# An antibody Fv at an arginine-centred site on RUSC1

One arginine stands out at this site on human RUSC1 (AP-4 complex accessory subunit RUSC1). It projects from a strand and meets both chains of the antibody Fv, VH and VL. All structures and binding effects described here come from computation rather than measurement.

Target sequence: DVGHLVLTTLCPALHALVADGLKPFRKDLITGQRRSSPWSVVEASVKPGSSTRSLGTLYSQVSRLAPLSSSRSRFHAFILGLLNTKQLELWFSSLQEDAGLLSLLYLPTGFFSLARGGCPSLSTELLLLLQPLSVLTFHLDLLFE

Starting design: VH: QVQLVQSGAEVKKPGSSVKVSCKASGYTFKDYWIEWVRQAPGQGLEWMGIINPRGGSTRYNQRFKGRVTITADESTSTAYMELSSLRSEDTAVYYCARQEQDSGWYFDLWGQGTLVTVSS VL: DIVMTQTPLSLSVTPGQPASISCRSSQSLLKYEGYTYLHWYLQKPGQSPQLLIYEVSNRFSGVPDRFSGSGSGTDFTLKISRVEAEDVGVYYCMQGKYYPITFGQGTKLEIK

Predicted complex (target, then binder):
Amino acid sequence: DVGHLVLTTLCPALHALVADGLKPFRKDLITGQRRSSPWSVVEASVKPGSSTRSLGTLYSQVSRLAPLSSSRSRFHAFILGLLNTKQLELWFSSLQEDAGLLSLLYLPTGFFSLARGGCPSLSTELLLLLQPLSVLTFHLDLLFE
Amino acid sequence: QVQLVQSGAEVKKPGSSVKVSCKASGYTFKDYWIEWVRQAPGQGLEWMGIINPRGGSTRYNQRFKGRVTITADESTSTAYMELSSLRSEDTAVYYCARQEQDSGWYFDLWGQGTLVTVSS
Amino acid sequence: DIVMTQTPLSLSVTPGQPASISCRSSQSLLKYEGYTYLHWYLQKPGQSPQLLIYEVSNRFSGVPDRFSGSGSGTDFTLKISRVEAEDVGVYYCMQGKYYPITFGQGTKLEIK
């Protein structure tokens, strides 16, 4: 079914997309140098800012899900949540508009760096292809099958 | 089968360079980061650096002061570690290992190791 | 750099008896991004290291249930309930939370 297809193909593909050009580290002013991962990009993208309050709520909900034992599962839950709440475009936009964050997390050749700069159609074309999924509701039980 | 296979042992003179290869098979190379760890004879383990094969971003142990360069060739599923300006203290077994990028950050698969001997 | 200190550095055990290895980190390894970044490896004689315990207490695939891990913060312990001849080798703890990644000095386990 569509829910299973989204979990087994789309979520891994978006996970790989976020990993594209990702630096294995980021500076943390409090504790020094930390490792980074696709989930750490999600965390960084929802830090306090006026345009991301609803994304922060979703992040908090996903972060508190006790059955999720890995950051990959949390990433997939976040993607499903974005689709359920029609916030995928908002999330892409918030990443692309934050040049400081992108330069901190990514090489200039990473997907989001390119989508902000020379190839803005990259994210637009992806979001258009995914728009029909916005009429569906995905249950988190899919993560435990 | 899932494995990391490294290039063979090398004998090098001080001041030269060595490049060790690490070929992955049986899994999707780009889904795992590759790390390099060395072990001098009779000694413990020393982390050298990491590469994200998706785009080639790296991080190195500053103890090596720019002598280490890690690269990856996605088309051949092979990572490389090059150590320059070799000294006798660099005599060690060099291991590659993989780490799933969004897991608990542990090394679940190791190469067989490559002995590099630096002697005059 | 985070210093990982193992005790003892050498351990000689009669077969069938328990063994315990401590690992202490110079900074707290409290959970971050849903993970605890303390892991244990075994290097048998002549072999590459192999993953034994990940995230403090989870046995890796194929690891016998006589191996267990515990601890939090700065203090971690690996226990073997009944040592067997195949358990001989050097045990390393590793922290993966902060760069550079660092290992303990190793604990050599021998059968007496």

Numbering runs sequentially along each chain and follows no antibody scheme. The arginine is target Arg35, which starts in a salt bridge with VH Glu35 and a hydrogen bond with VH Gln99. Each candidate is made from the running best and compared with it.

## The CDR3 loops and their neighbours

When VH Trp105Asn and VL Tyr35Gln are introduced into the starting design, predicted binding declines. In CDR-H3, Trp105 lies against target Arg35 and Ser37; asparagine hydrogen-bonds to Arg35 but no longer reaches Ser37. In CDR-L1, Tyr35 covers target Ser70 and Ser71, whereas glutamine offers only a hydrogen bond to Ser71. Polar contacts seem a poor exchange for aromatic surface here, though the two replacements cannot be judged separately.

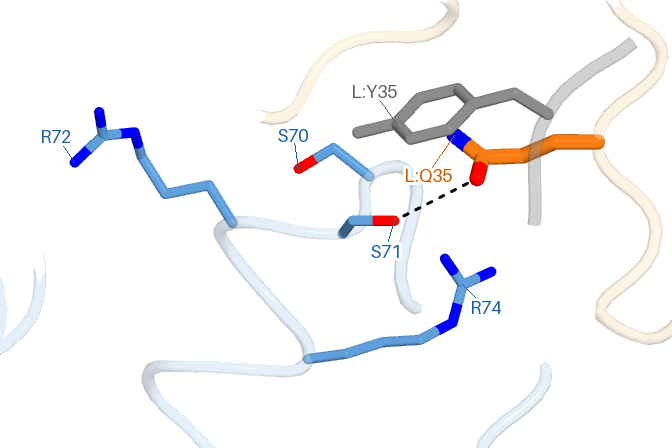
VL Tyr35Gln beside target Ser70 and Ser71, with the old side chain gray, the new one orange and target residues blue. These views use one predicted model apiece and draw its polar contacts as dashes; the discussion ignores those that don't recur across predictions.

With VH Gln101Trp and VL Tyr99Glu, the binder is expected to hold the target less firmly. VH Gln101 touches target His15, while VL Tyr99 in CDR-L3 spans target Pro24, Phe25, Arg34 and Arg35 and contributes hydrogen bonds. The candidate has no reliable pose, so its new contacts are unknown. Losing that broadly engaged ring is a plausible cost.

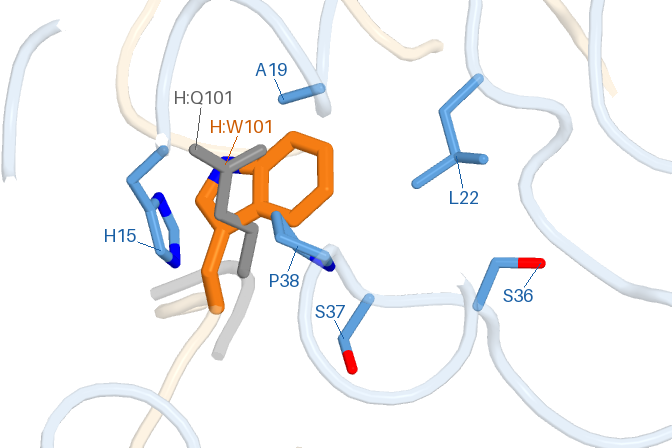
VH Gln101Trp with target His15, Ala19 and Pro38.

Due to VH Asn52Phe and VH Gln101Trp, the modelled interaction is severely undermined. Asn52 in CDR-H2 hydrogen-bonds to the backbone of target Ala19 and Leu22, which a phenylalanine side chain cannot do. The binder cannot be placed with confidence, and the bulky tryptophan may share the blame. The starting design remains the running best.

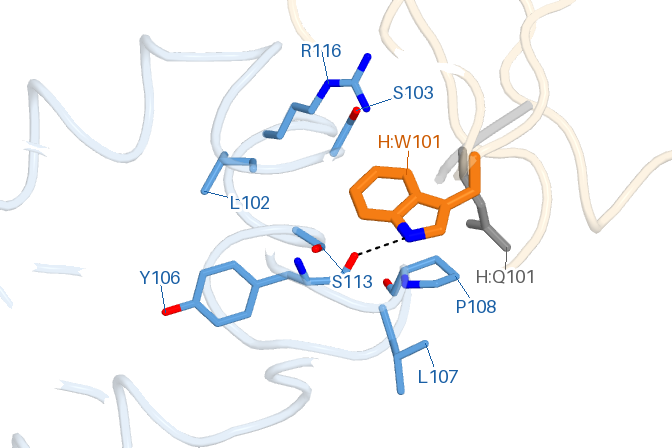
VH Gln101Trp, with the old binder laid onto the new pose, near target Tyr106, Leu107 and Pro108.

The next candidate carries VH Gln101Tyr and VL Lys97Thr; binding rises, per the model. VH Tyr101 rests on target Ala19 and Pro38, where glutamine met His15, and these small nonpolar residues probably suit a flat ring. VL position 97 only grazes the target strand around Gln33 and Arg34 before and after, but threonine removes a positive charge near target arginines. Either change could contribute, and both are carried forward.

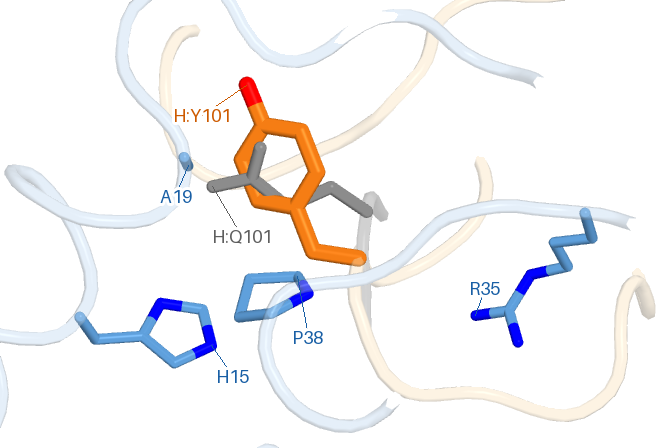
VH Gln101Tyr among target His15, Ala19, Arg35 and Pro38.

When VL Tyr32Arg and VL Thr97Lys enter the new running best, predicted binding falls steeply. VL Tyr32 leans on target Glu43 at this stage, and VL Thr97 makes little contact. No trustworthy pose emerges for the candidate. Both replacements add positive charge near a strand bearing target Arg34 and Arg35, so repulsion is a possible cause.

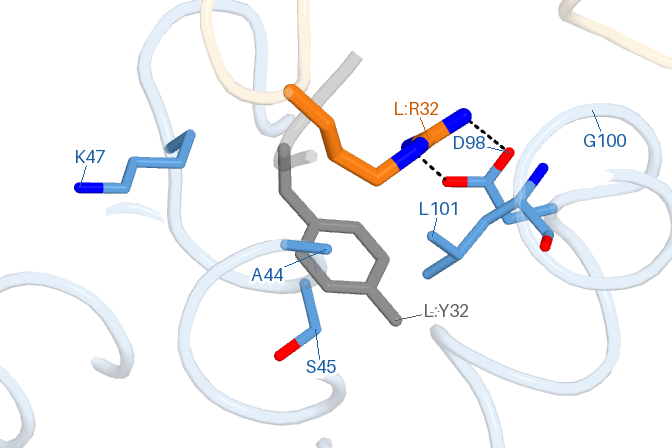
VL Tyr32Arg, with the old binder laid onto the new pose, near target Ala44, Ser45 and Lys47.

## CDR-H2 and the target loop around Pro24

With VH Ser57Asn and VL Thr97Lys, the binder is predicted to hold the target far less firmly. The small VH Ser57 sits against target Leu107, where asparagine may be harder to accommodate, but the pose is too uncertain to tell. VL Lys97 is common to this loss and the previous one. That makes it a suspect, although the starting design forms an interface with it.

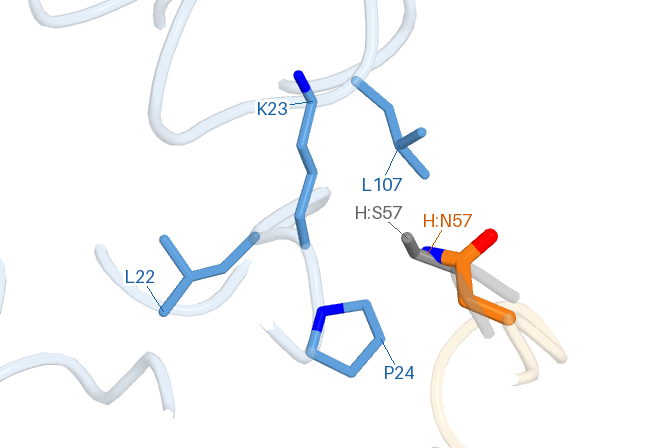
VH Ser57Asn beside target Leu22, Lys23, Pro24 and Leu107.

Due to VH Arg54Leu alone, the computed interaction is greatly weakened. VH Arg54 lies along target Ala16, Ala19 and Asp20, and its backbone hydrogen-bonds to that of target Gly21. With leucine, no dependable pose is found. A shorter, branched side chain may fit poorly over this helix end.

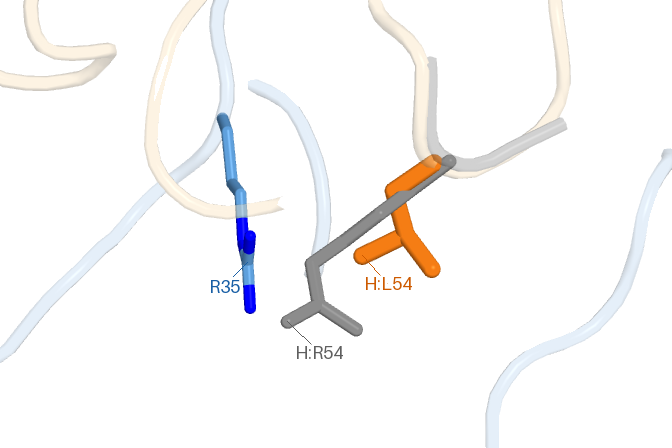
VH Arg54Leu, with the old binder laid onto the new pose, and target Arg35.

Another candidate carries only VH Arg59Glu; modelled binding rises. Glutamate keeps the contact with target Pro24 and Phe25 but gives up the hydrogen bond to target Gln33. Elsewhere, VH Trp47 meets target Phe25 and VL Thr97 gains a backbone hydrogen bond with target Arg35, while VL Tyr99 leaves target Pro24. No new salt bridge appears, so the likely benefit is a better overall charge match to a target stretch rich in lysine and arginine. This candidate becomes the running best.

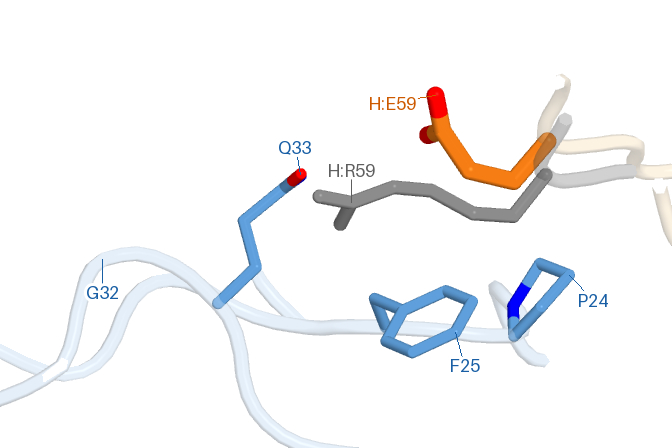
VH Arg59Glu beside target Pro24, Phe25 and Gln33.

## CDR-H3 at target Arg35 and His15

When VH Thr58Tyr and VH Gln99Asp are introduced, predicted binding declines. VH position 58 scarcely reaches target Pro24 with either side chain. VH Asp99 turns the hydrogen bond to target Arg35 into a salt bridge, but VH Trp33 loses target Leu22 and Lys23, and VH Arg54 loses target Ala16. The lost packing may outweigh the new charge pair.

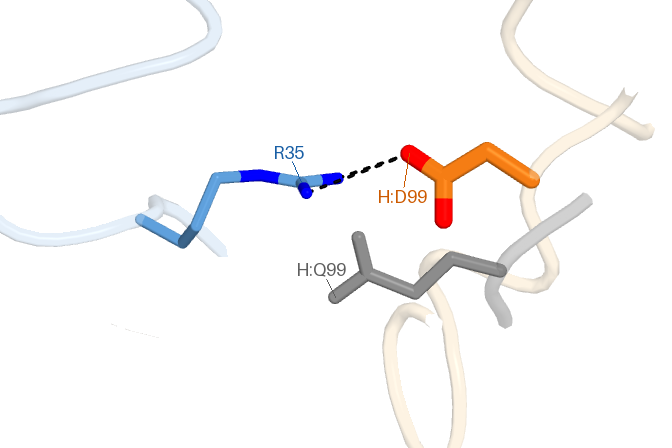
VH Gln99Asp with target Arg35.

With VH Asp102His and VL Thr97Asp, the binder's expected hold is far weaker. VH Asp102 hydrogen-bonds to target His15 and the backbone of target Trp39, and nestles against Pro38, Ser71 and Arg72. Histidine is larger and lacks the negative charge, so it probably fits this niche badly. VL Thr97 pairs with target Arg35 through its backbone, which aspartate could also do in principle. Without a credible pose, the two effects stay unresolved.

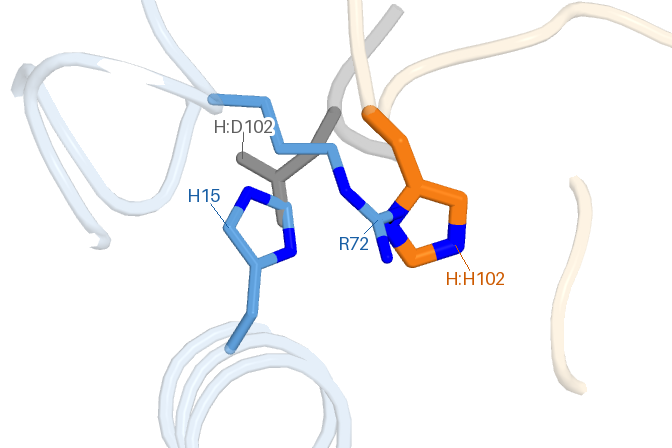
VH Asp102His, with the old binder laid onto the new pose, near target His15 and Arg72.

## CDR-L1 and the target helix around Glu43

Due to VH Gln99Trp and VL Tyr32Arg, the predicted interaction is badly undermined. Tryptophan touches target Arg35 but forfeits the hydrogen bond. VL Arg32 keeps tyrosine's contact with target Arg34 and gains a salt bridge to target Glu43, yet its charge sits close to both Arg34 and target Lys47. VH Asp102 also loses its contacts with target Pro38 and the Trp39 backbone. Repulsion and a disturbed CDR-H3 may both contribute.

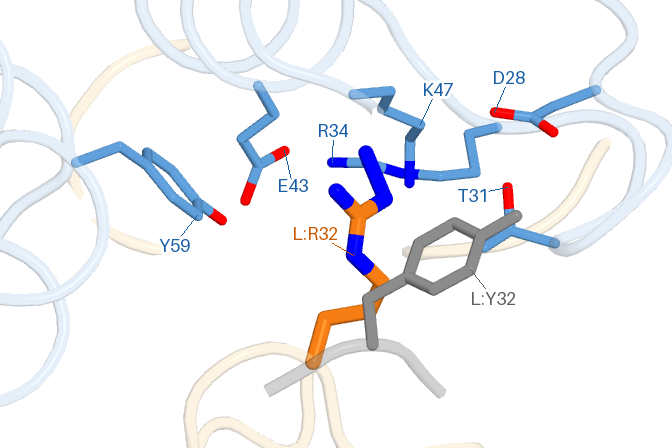
VL Tyr32Arg among target Thr31, Arg34, Glu43 and Lys47.

The next candidate pairs VH Gln99Glu with VL Lys31Tyr; binding holds about steady, per the model. Glutamate forms a salt bridge with target Arg35 in place of the hydrogen bond. VL Lys31 has no stable target contact, whereas tyrosine rests on target Arg34 and hydrogen-bonds to target Glu43. The contacts do not explain the lack of gain, and neither replacement is kept.

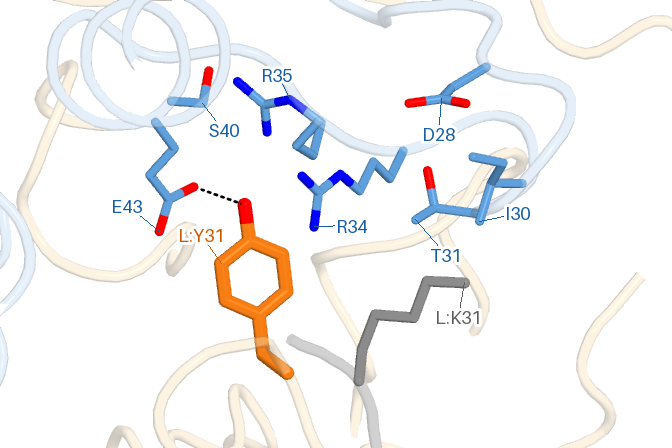
VL Lys31Tyr near target Arg34, Ser40 and Glu43.

When VH Arg54Phe and VL Glu33Leu are introduced, computed binding declines. Phenylalanine preserves the contacts with target Ala16 and Ala19 and the backbone bond to Gly21, and also touches target Asp20. Leucine removes a negative charge beside target Glu43 and reaches target Trp39. These contacts look favorable and leave the loss unexplained. Since leucine at VH position 54 also loses, arginine may offer something particular, perhaps its charge near target Asp20.

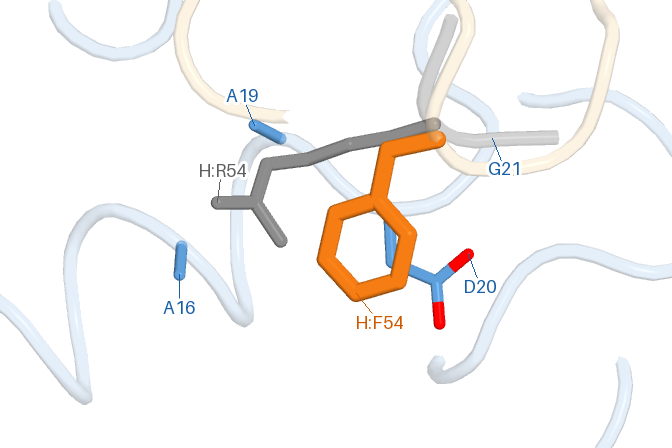
VH Arg54Phe beside target Ala16, Ala19, Asp20 and Gly21.

With VL Glu33Trp and VL Glu55Thr, the binder is predicted to hold the target slightly more firmly. Where VL Glu33 faces the like charge of target Glu43, tryptophan lies across target Trp39, Ser40 and Glu43 and hydrogen-bonds to Glu43 and target Tyr59. In CDR-L2, Glu55 only brushes target Ser69, and threonine makes no lasting contact. Tryptophan is the likelier contributor, though no candidate isolates it. Both replacements are kept.

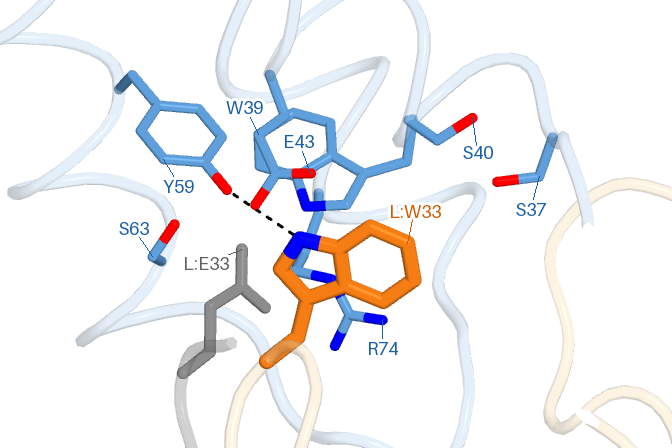
VL Glu33Trp among target Trp39, Ser40, Glu43 and Tyr59.

## The whole interface

That last candidate is the best overall, with a confidently modelled interface and predicted binding far better than the start's. It carries VH Arg59Glu and Gln101Tyr, together with VL Glu33Trp, Glu55Thr and Lys97Thr.

Final design: VH: QVQLVQSGAEVKKPGSSVKVSCKASGYTFKDYWIEWVRQAPGQGLEWMGIINPRGGSTEYNQRFKGRVTITADESTSTAYMELSSLRSEDTAVYYCARQEYDSGWYFDLWGQGTLVTVSS VL: DIVMTQTPLSLSVTPGQPASISCRSSQSLLKYWGYTYLHWYLQKPGQSPQLLIYTVSNRFSGVPDRFSGSGSGTDFTLKISRVEAEDVGVYYCMQGTYYPITFGQGTKLEIK

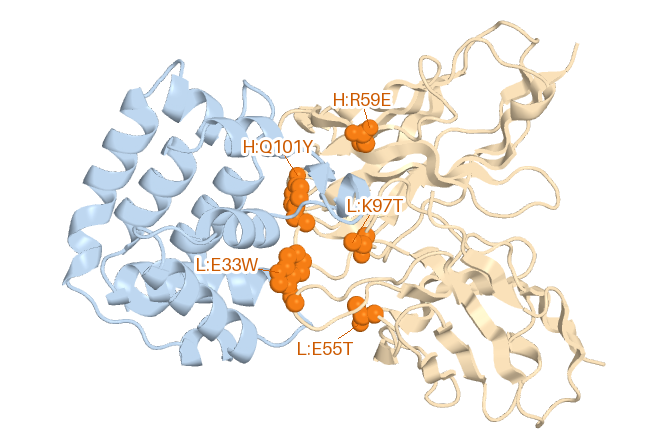
The final complex, with the target pale blue, the binder pale orange and side chains that differ from the start as orange spheres.

The predictions favor a binder that surrounds target Arg35 with an acid at VH Glu35, a hydrogen-bonding side chain at VH Gln99, the rings of VH Trp33 and Trp105, and the backbone of VL Thr97. On the neighbouring helices and loop, they favor a small acid at VH Asp102, a ring at VH Tyr101, an amide at VH Asn52 and arginine at VH position 54. Target Phe25 is best served by the acidic VH Glu59 and the aromatic VL Tyr99, while VL Trp33 may add a little beside target Trp39 and Glu43.

They disfavor positive charge at VH position 59 and leucine at VH position 54. With less certainty, because the replacements come in pairs, they also disfavor positive charge at VL positions 32 and 97, tryptophan at VH positions 99 and 101, and trading interface rings for smaller polar side chains. An extra salt bridge to target Arg35 brings no predicted gain in either candidate that forms one.